The starting design was a 125-residue nanobody, modelled against the bacterial endoribonuclease YbeY with all three of its CDR loops on the target.

Target sequence: MSLSITKRTKKPLPRLSFESMKNKVLGKKYNLSLVFSGDTLMKRLNKKYRKKDYAPNVLSFPIDKEEGEIFISTSVAERESKKFAMSYKSFIGYLFIHGMLHLKGHRHGSKMNRMERELLKSFRLS

Starting nanobody: QVQLQESGGGLVQAGGSLRLSCAASGGTFSIYAMGWFRQAPGKEREFVAASLWYSGRTYYADSVRGRFTISRDNAKNTVYLEMNSLKPEDTAVYYCAAKGKPTSGIRSPEEYNFWGQGTQVTVSS

Residues are numbered sequentially along each chain, not by an antibody scheme. The nanobody covered a stretch of YbeY strands where the hydrophobic F61, I63 and F71 lay beside the acidic D64, E67 and E69. Its CDR1 reached the target helix carrying K48 and Y49, CDR2 extended toward the target's N-terminus, and CDR3 paired backbone to backbone with target I63.

Every structure and every effect on binding described here was computed, and none was measured. Each variant was built on the best design so far, the baseline, and compared with it.

The first variant made two edits in CDR3, T103S and S104Y. Both old residues only grazed target P62 and I63, with S104 also brushing D64 and K65. The variant scored above the starting design and became the baseline. Y104 packed on target P62 and D64 and hydrogen-bonded to the backbone of K65, while S103 stayed at the margin. Binder Y32 and L52 lost their packing on target F61 and I63, respectively. The larger ring probably filled space that serine could not reach, though the two edits were not tested separately.

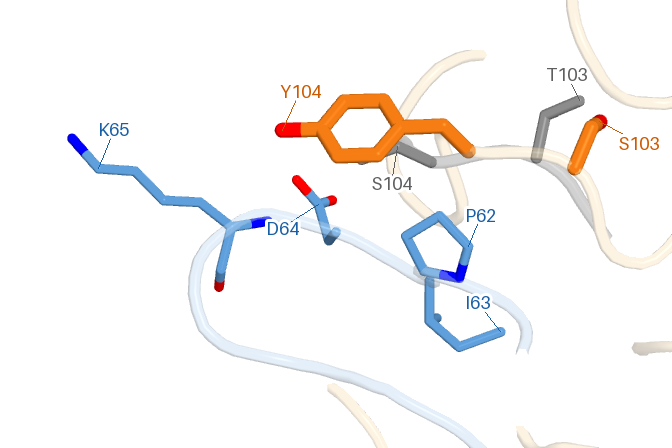
S104Y and T103S beside target P62, I63, D64 and K65, with old side chains in gray, new ones in orange and target residues in blue. These views use one predicted model apiece and draw its polar contacts as dashes; the text goes by what most predictions agree on, which may be fewer bonds.

Next came Y32V in CDR1 with R107N in CDR3. Y32 had packed on target I63 and F71 and hydrogen-bonded to E69, and R107 had formed a salt bridge with target D64. The pair scored far below the baseline, and the model could not place the nanobody with confidence. Valine lacks tyrosine's reach and asparagine lacks arginine's charge, so either loss could have been responsible.

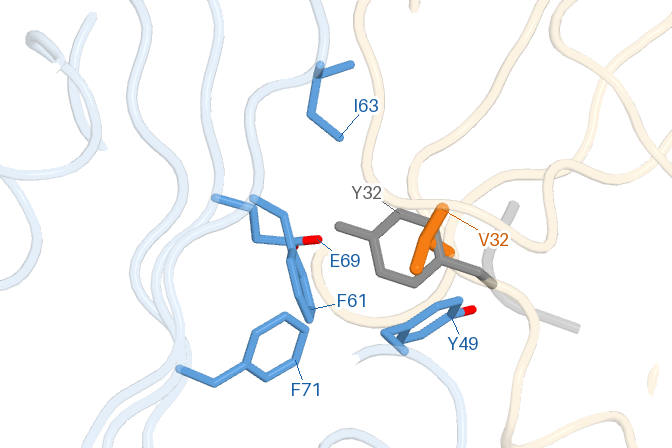
Y32V shown with target Y49, F61, I63, E69 and F71.

R57K changed a CDR2 arginine that had hydrogen-bonded to target S4 and the backbones of M1 and L32, and had packed on target N31 and S33. The calculation favored this edit, and it was carried forward. K57 merely packed on target S33, but binder Y32 regained target F61, and L52 regained I63. The lysine's own contacts do not explain the gain. Perhaps releasing the target's N-terminus let the loops settle better on the hydrophobic patch.

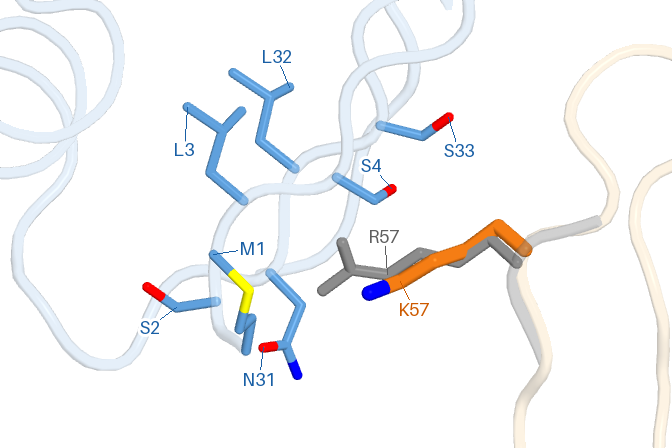
R57K beside target residues M1 to S4 and N31 to S33.

R107L replaced the CDR3 arginine, which now formed salt bridges with both D64 and E67 of the target. It scored far below the baseline. Leucine hardly reached D64, and binder L52 came away from target I63. As this edit was made alone, it was good evidence that the acidic patch suits a long, positively charged side chain.

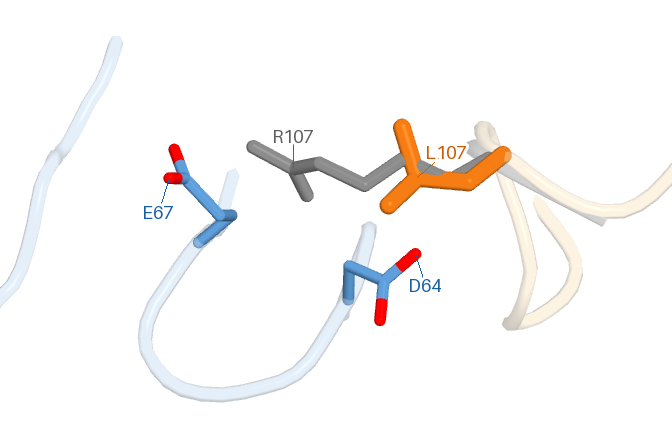
R107L beside target D64 and E67.

The following variant combined S30Y in CDR1 with S103A in CDR3. S30 had hydrogen-bonded through its backbone to target K48, and S103 had lightly touched target P62 and I63. The result fell below the baseline. The new tyrosine packed on K48 but no longer made the backbone bond, while the alanine just skimmed P62. Trading a hydrogen bond for packing against a flexible lysine may have been a poor exchange.

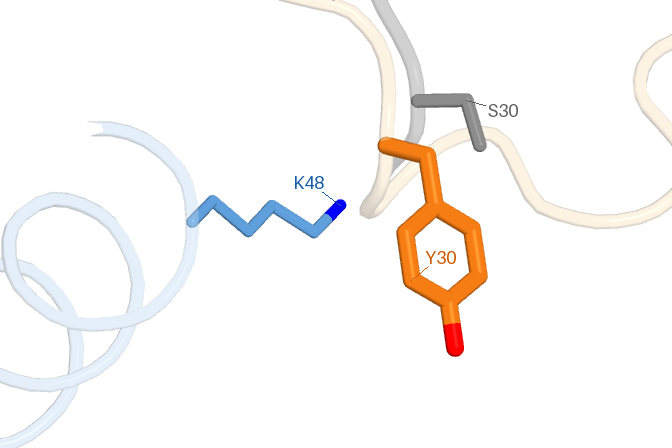
S30Y next to target K48.

Y54A and S55L altered neighbors in CDR2. Y54 had packed on target R8, L41 and F71, with a backbone hydrogen bond to R8. S55 had hydrogen-bonded to target S33 and E69, and through its backbone to T6. This variant was strongly disfavored and yielded no reliable binding pose. It removed a large ring and put a greasy side chain in a polar spot, and both changes were plausible causes.

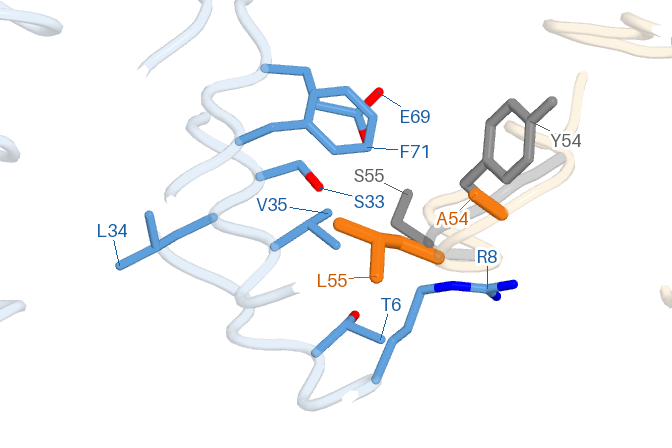
Y54A and S55L, laid onto the earlier design's pose, with target T6, R8, S33, L34, V35, E69 and F71.

Another CDR2 variant paired L52I with Y54R. L52 had rested on target I63 and E69, and Y54 on target R8, L41 and F71. The score dropped far below the baseline, and the nanobody's position was left uncertain. Arginine would bring a positive charge close to target R8 and to hydrophobic side chains, while isoleucine branches nearer the backbone than leucine and might have fitted differently.

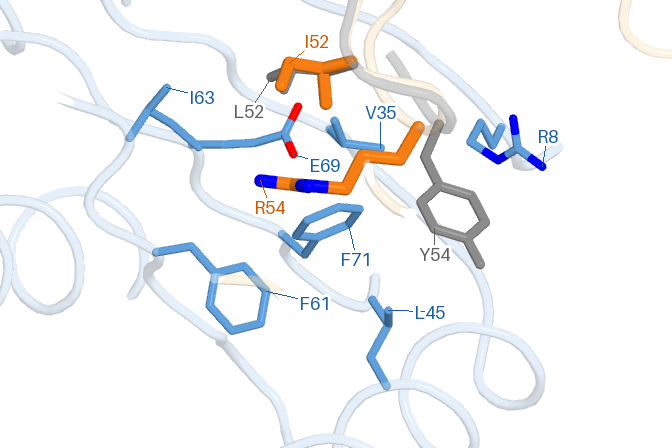
Y54R and L52I, laid onto the earlier design's pose, with target R8, V35, L45, F61, I63, E69 and F71.

Y54N was then tried with Y59W, changing the ring that lay against target R8, L41 and F71 and a second CDR2 tyrosine that packed on target I63 and E67. The calculation heavily disfavored the pair and settled on no trustworthy pose. Asparagine probably could not cover the hydrophobic surface under Y54, although the bulkier tryptophan may have contributed.

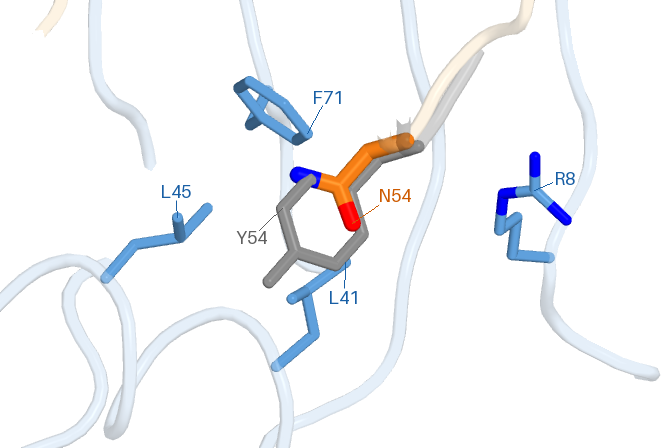
Y54N shown with target R8, L41, L45 and F71.

P102A and G105M both lay in CDR3, where P102 had packed on target Y49 and F61, and G105 had paired with the backbone of target I63. Together they scored far below the baseline. A102 and M105 kept those same contacts, which therefore do not explain the drop. Proline restricts a backbone and glycine permits unusual angles, so the loop's shape may have depended on one or both.

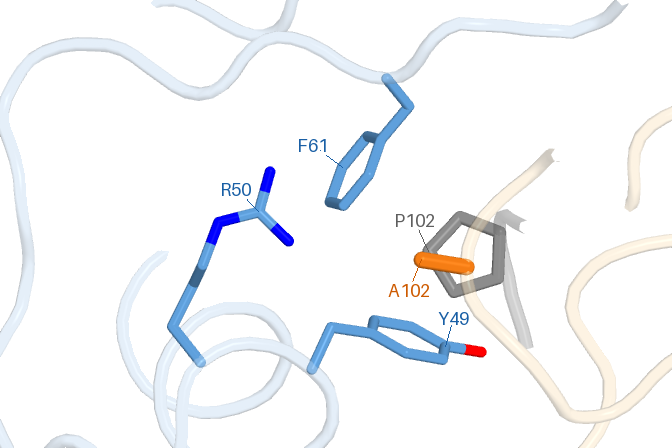
P102A beside target Y49, R50 and F61.

Y59W returned alongside the CDR3 edit G100E. Y59 had packed on target I63 and E67, while G100 had only brushed target K48. This variant also landed far below the baseline. Yet W59 kept its packing and added a hydrogen bond to E67, E100 gained a salt bridge with K48 and a backbone hydrogen bond to target Y49, and binder K57 picked up target N31. Strain from the larger residues, or the cost of taking a glutamate out of water, may have outweighed the extra contacts.

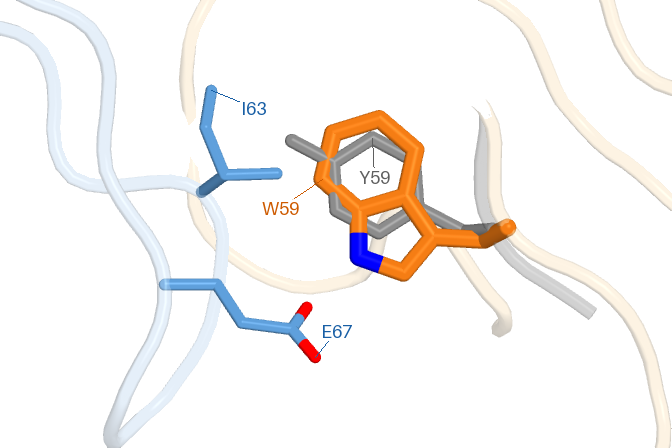
Y59W beside target I63 and E67.

The next variant joined Y54N to R107D, changing both the ring on target R8, L41 and F71 and the arginine bridging target D64 and E67. It was strongly disfavored, with no dependable placement on the target. Aspartate would be expected to repel the acidic patch, on top of whatever the missing ring cost.

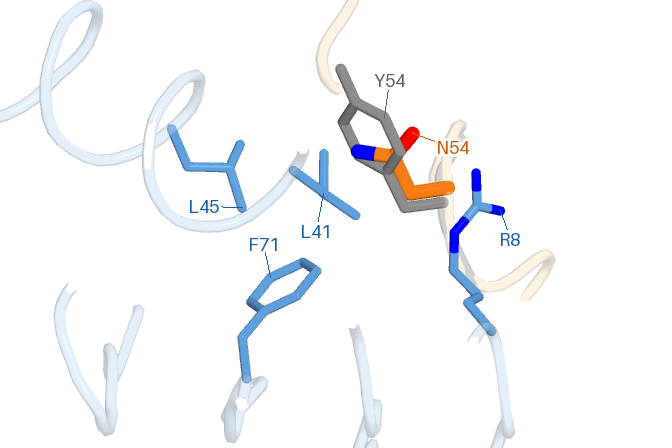
Y54N, laid onto the earlier design's pose, with target R8, L41, L45 and F71.

S30R and Y104T edited the serine whose backbone bonded to target K48 and the tyrosine that packed on target P62, D64 and K65 and bonded to the K65 backbone. The combination scored below the baseline. R30 only grazed target K48 and Y49, and T104 made slight contact with P62, I63 and D64. Both positions lost their hydrogen bonds, and threonine was probably too short to stand in for the ring.

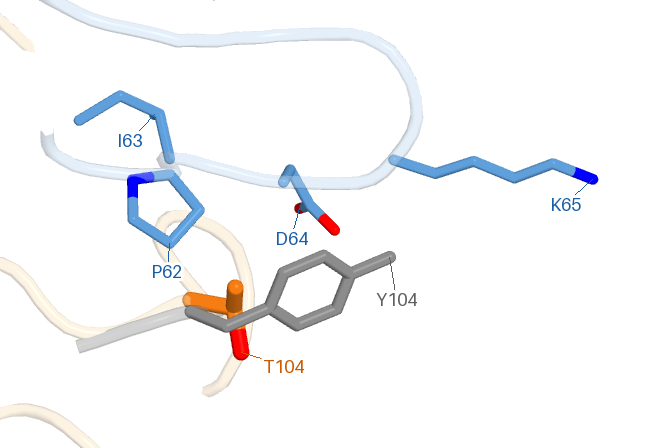
Y104T beside target P62, I63, D64 and K65.

Y104S restored the original serine in place of the tyrosine on target P62, D64 and K65. It came with S108G, at a CDR3 position with no consistent target contact. The pair scored far below the baseline. S104 barely reached the target, and G108 still made no lasting contact. This again suggested that position 104 benefits from a large ring, though the glycine may also have loosened the loop.

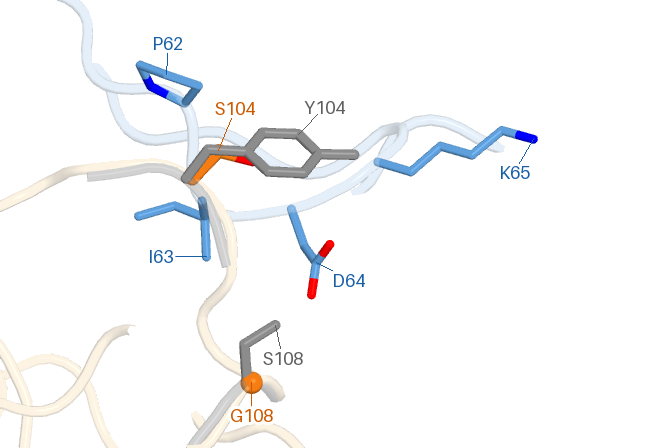
Y104S and S108G with target P62, I63, D64 and K65.

Y32F and Y54H kept a ring at both positions. Y32 had packed on target F61, I63 and F71 and hydrogen-bonded to E69, while Y54 had lain against target R8, L41 and F71. The calculation disfavored the variant by a wide margin. F32 packed on target Y49, F61 and I63, and H54 moved onto L45, F61 and F71, taking over the bond to E69. Binder S55 and Y104 lost their hydrogen bonds to target T6 and K65, respectively. Rings alone were apparently not enough, and tyrosine's hydroxyl or size may have mattered.

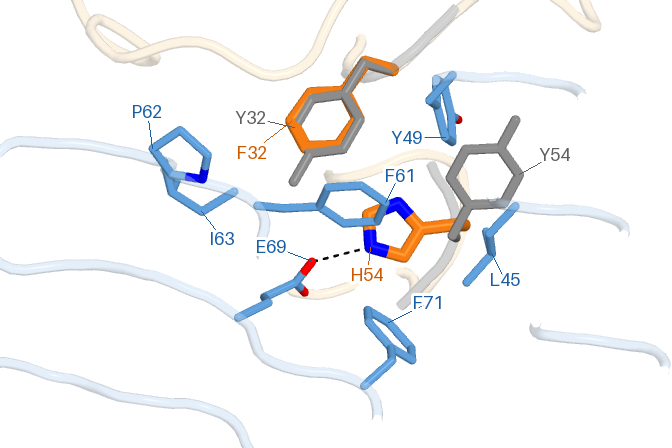
Y54H and Y32F, with the old binder laid onto the new pose, beside target L45, Y49, F61, P62, I63, E69 and F71.

Y32A, made alone, removed the side chain that touched target F61, I63, F71 and E69. It scored far below the baseline, and no convincing pose emerged. With no second edit to share the effect, this pointed to Y32 as a central anchor on the hydrophobic patch.

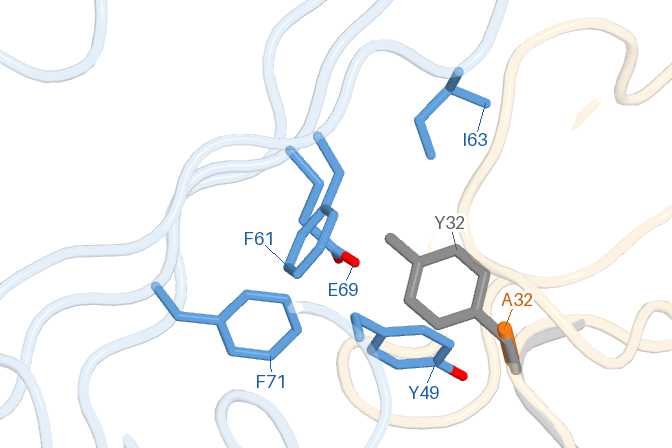
Y32A shown with target Y49, F61, I63, E69 and F71.

F29A in CDR1 was combined with S55N in CDR2. In the baseline, F29 made a backbone hydrogen bond to target K48, and S55 bonded to target T6, S33 and E69. The variant scored far above the baseline and replaced it. The pose shifted, with A29 keeping the bond to K48 and N55 holding only E69. Binder I31 gained a backbone hydrogen bond to target Y49. Binder Y32 left target I63, E69 and F71, and now packed on Y49 as well as F61 and bonded to the backbone of P62. The gain probably came from this reseating, but neither edit could be credited alone.

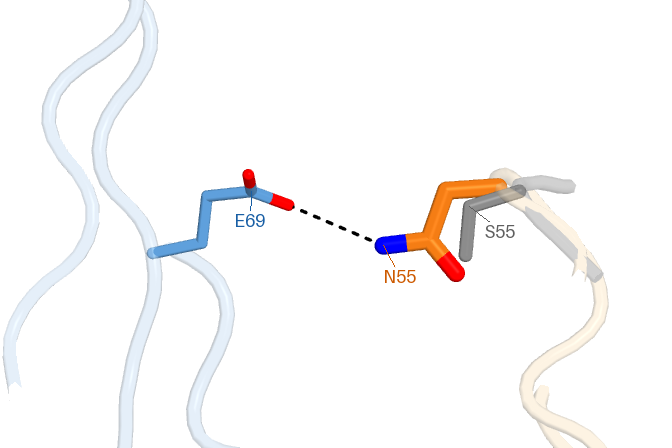
S55N beside target E69, with the old binder laid onto the new pose.

That variant was the best overall, carrying F29A, S55N, R57K, T103S and S104Y. It scored far above the starting design, and its interface was predicted with confidence.

Final nanobody: QVQLQESGGGLVQAGGSLRLSCAASGGTASIYAMGWFRQAPGKEREFVAASLWYNGKTYYADSVRGRFTISRDNAKNTVYLEMNSLKPEDTAVYYCAAKGKPSYGIRSPEEYNFWGQGTQVTVSS

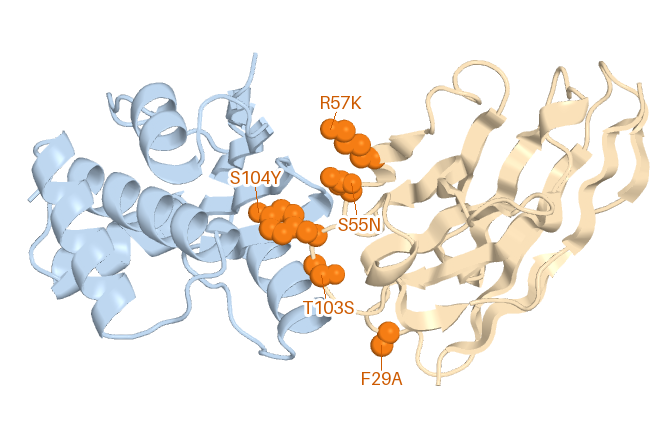
The whole final complex, with the target in pale blue, the binder in pale orange and the side chains that differ from the start as orange spheres.

For this face of YbeY, the predictions favor tyrosines over the hydrophobic surface. In the final model, binder Y32 covered target Y49 and F61, while Y54 packed on target L45, Y49, F61 and F71 and bonded to E69. Binder Y104 lay across target P62 to D64 and reached target Y30 and L103. Around them, binder L52, Y59 and I106 packed on target I63, P102 rested on Y49, F61 and P62, and G105 and I106 paired with the I63 backbone.

At the acidic edge, the predictions favor positive or polar partners: binder R107 for target D64, K57 for E67 and N55 for E69. Near the target helix, small residues at binder positions 29 and 30 were compatible with CDR1 backbone bonds to K48 and Y49.

The clearest things to avoid are stripping the ring from position 32 and the charge from position 107, since each was strongly disfavored as a single edit. On the weaker evidence of paired edits, the calculation also argues against replacing Y54, shrinking Y104, enlarging positions 30 or 59, and disturbing the proline and glycines of CDR3, even when the change appears to add contacts.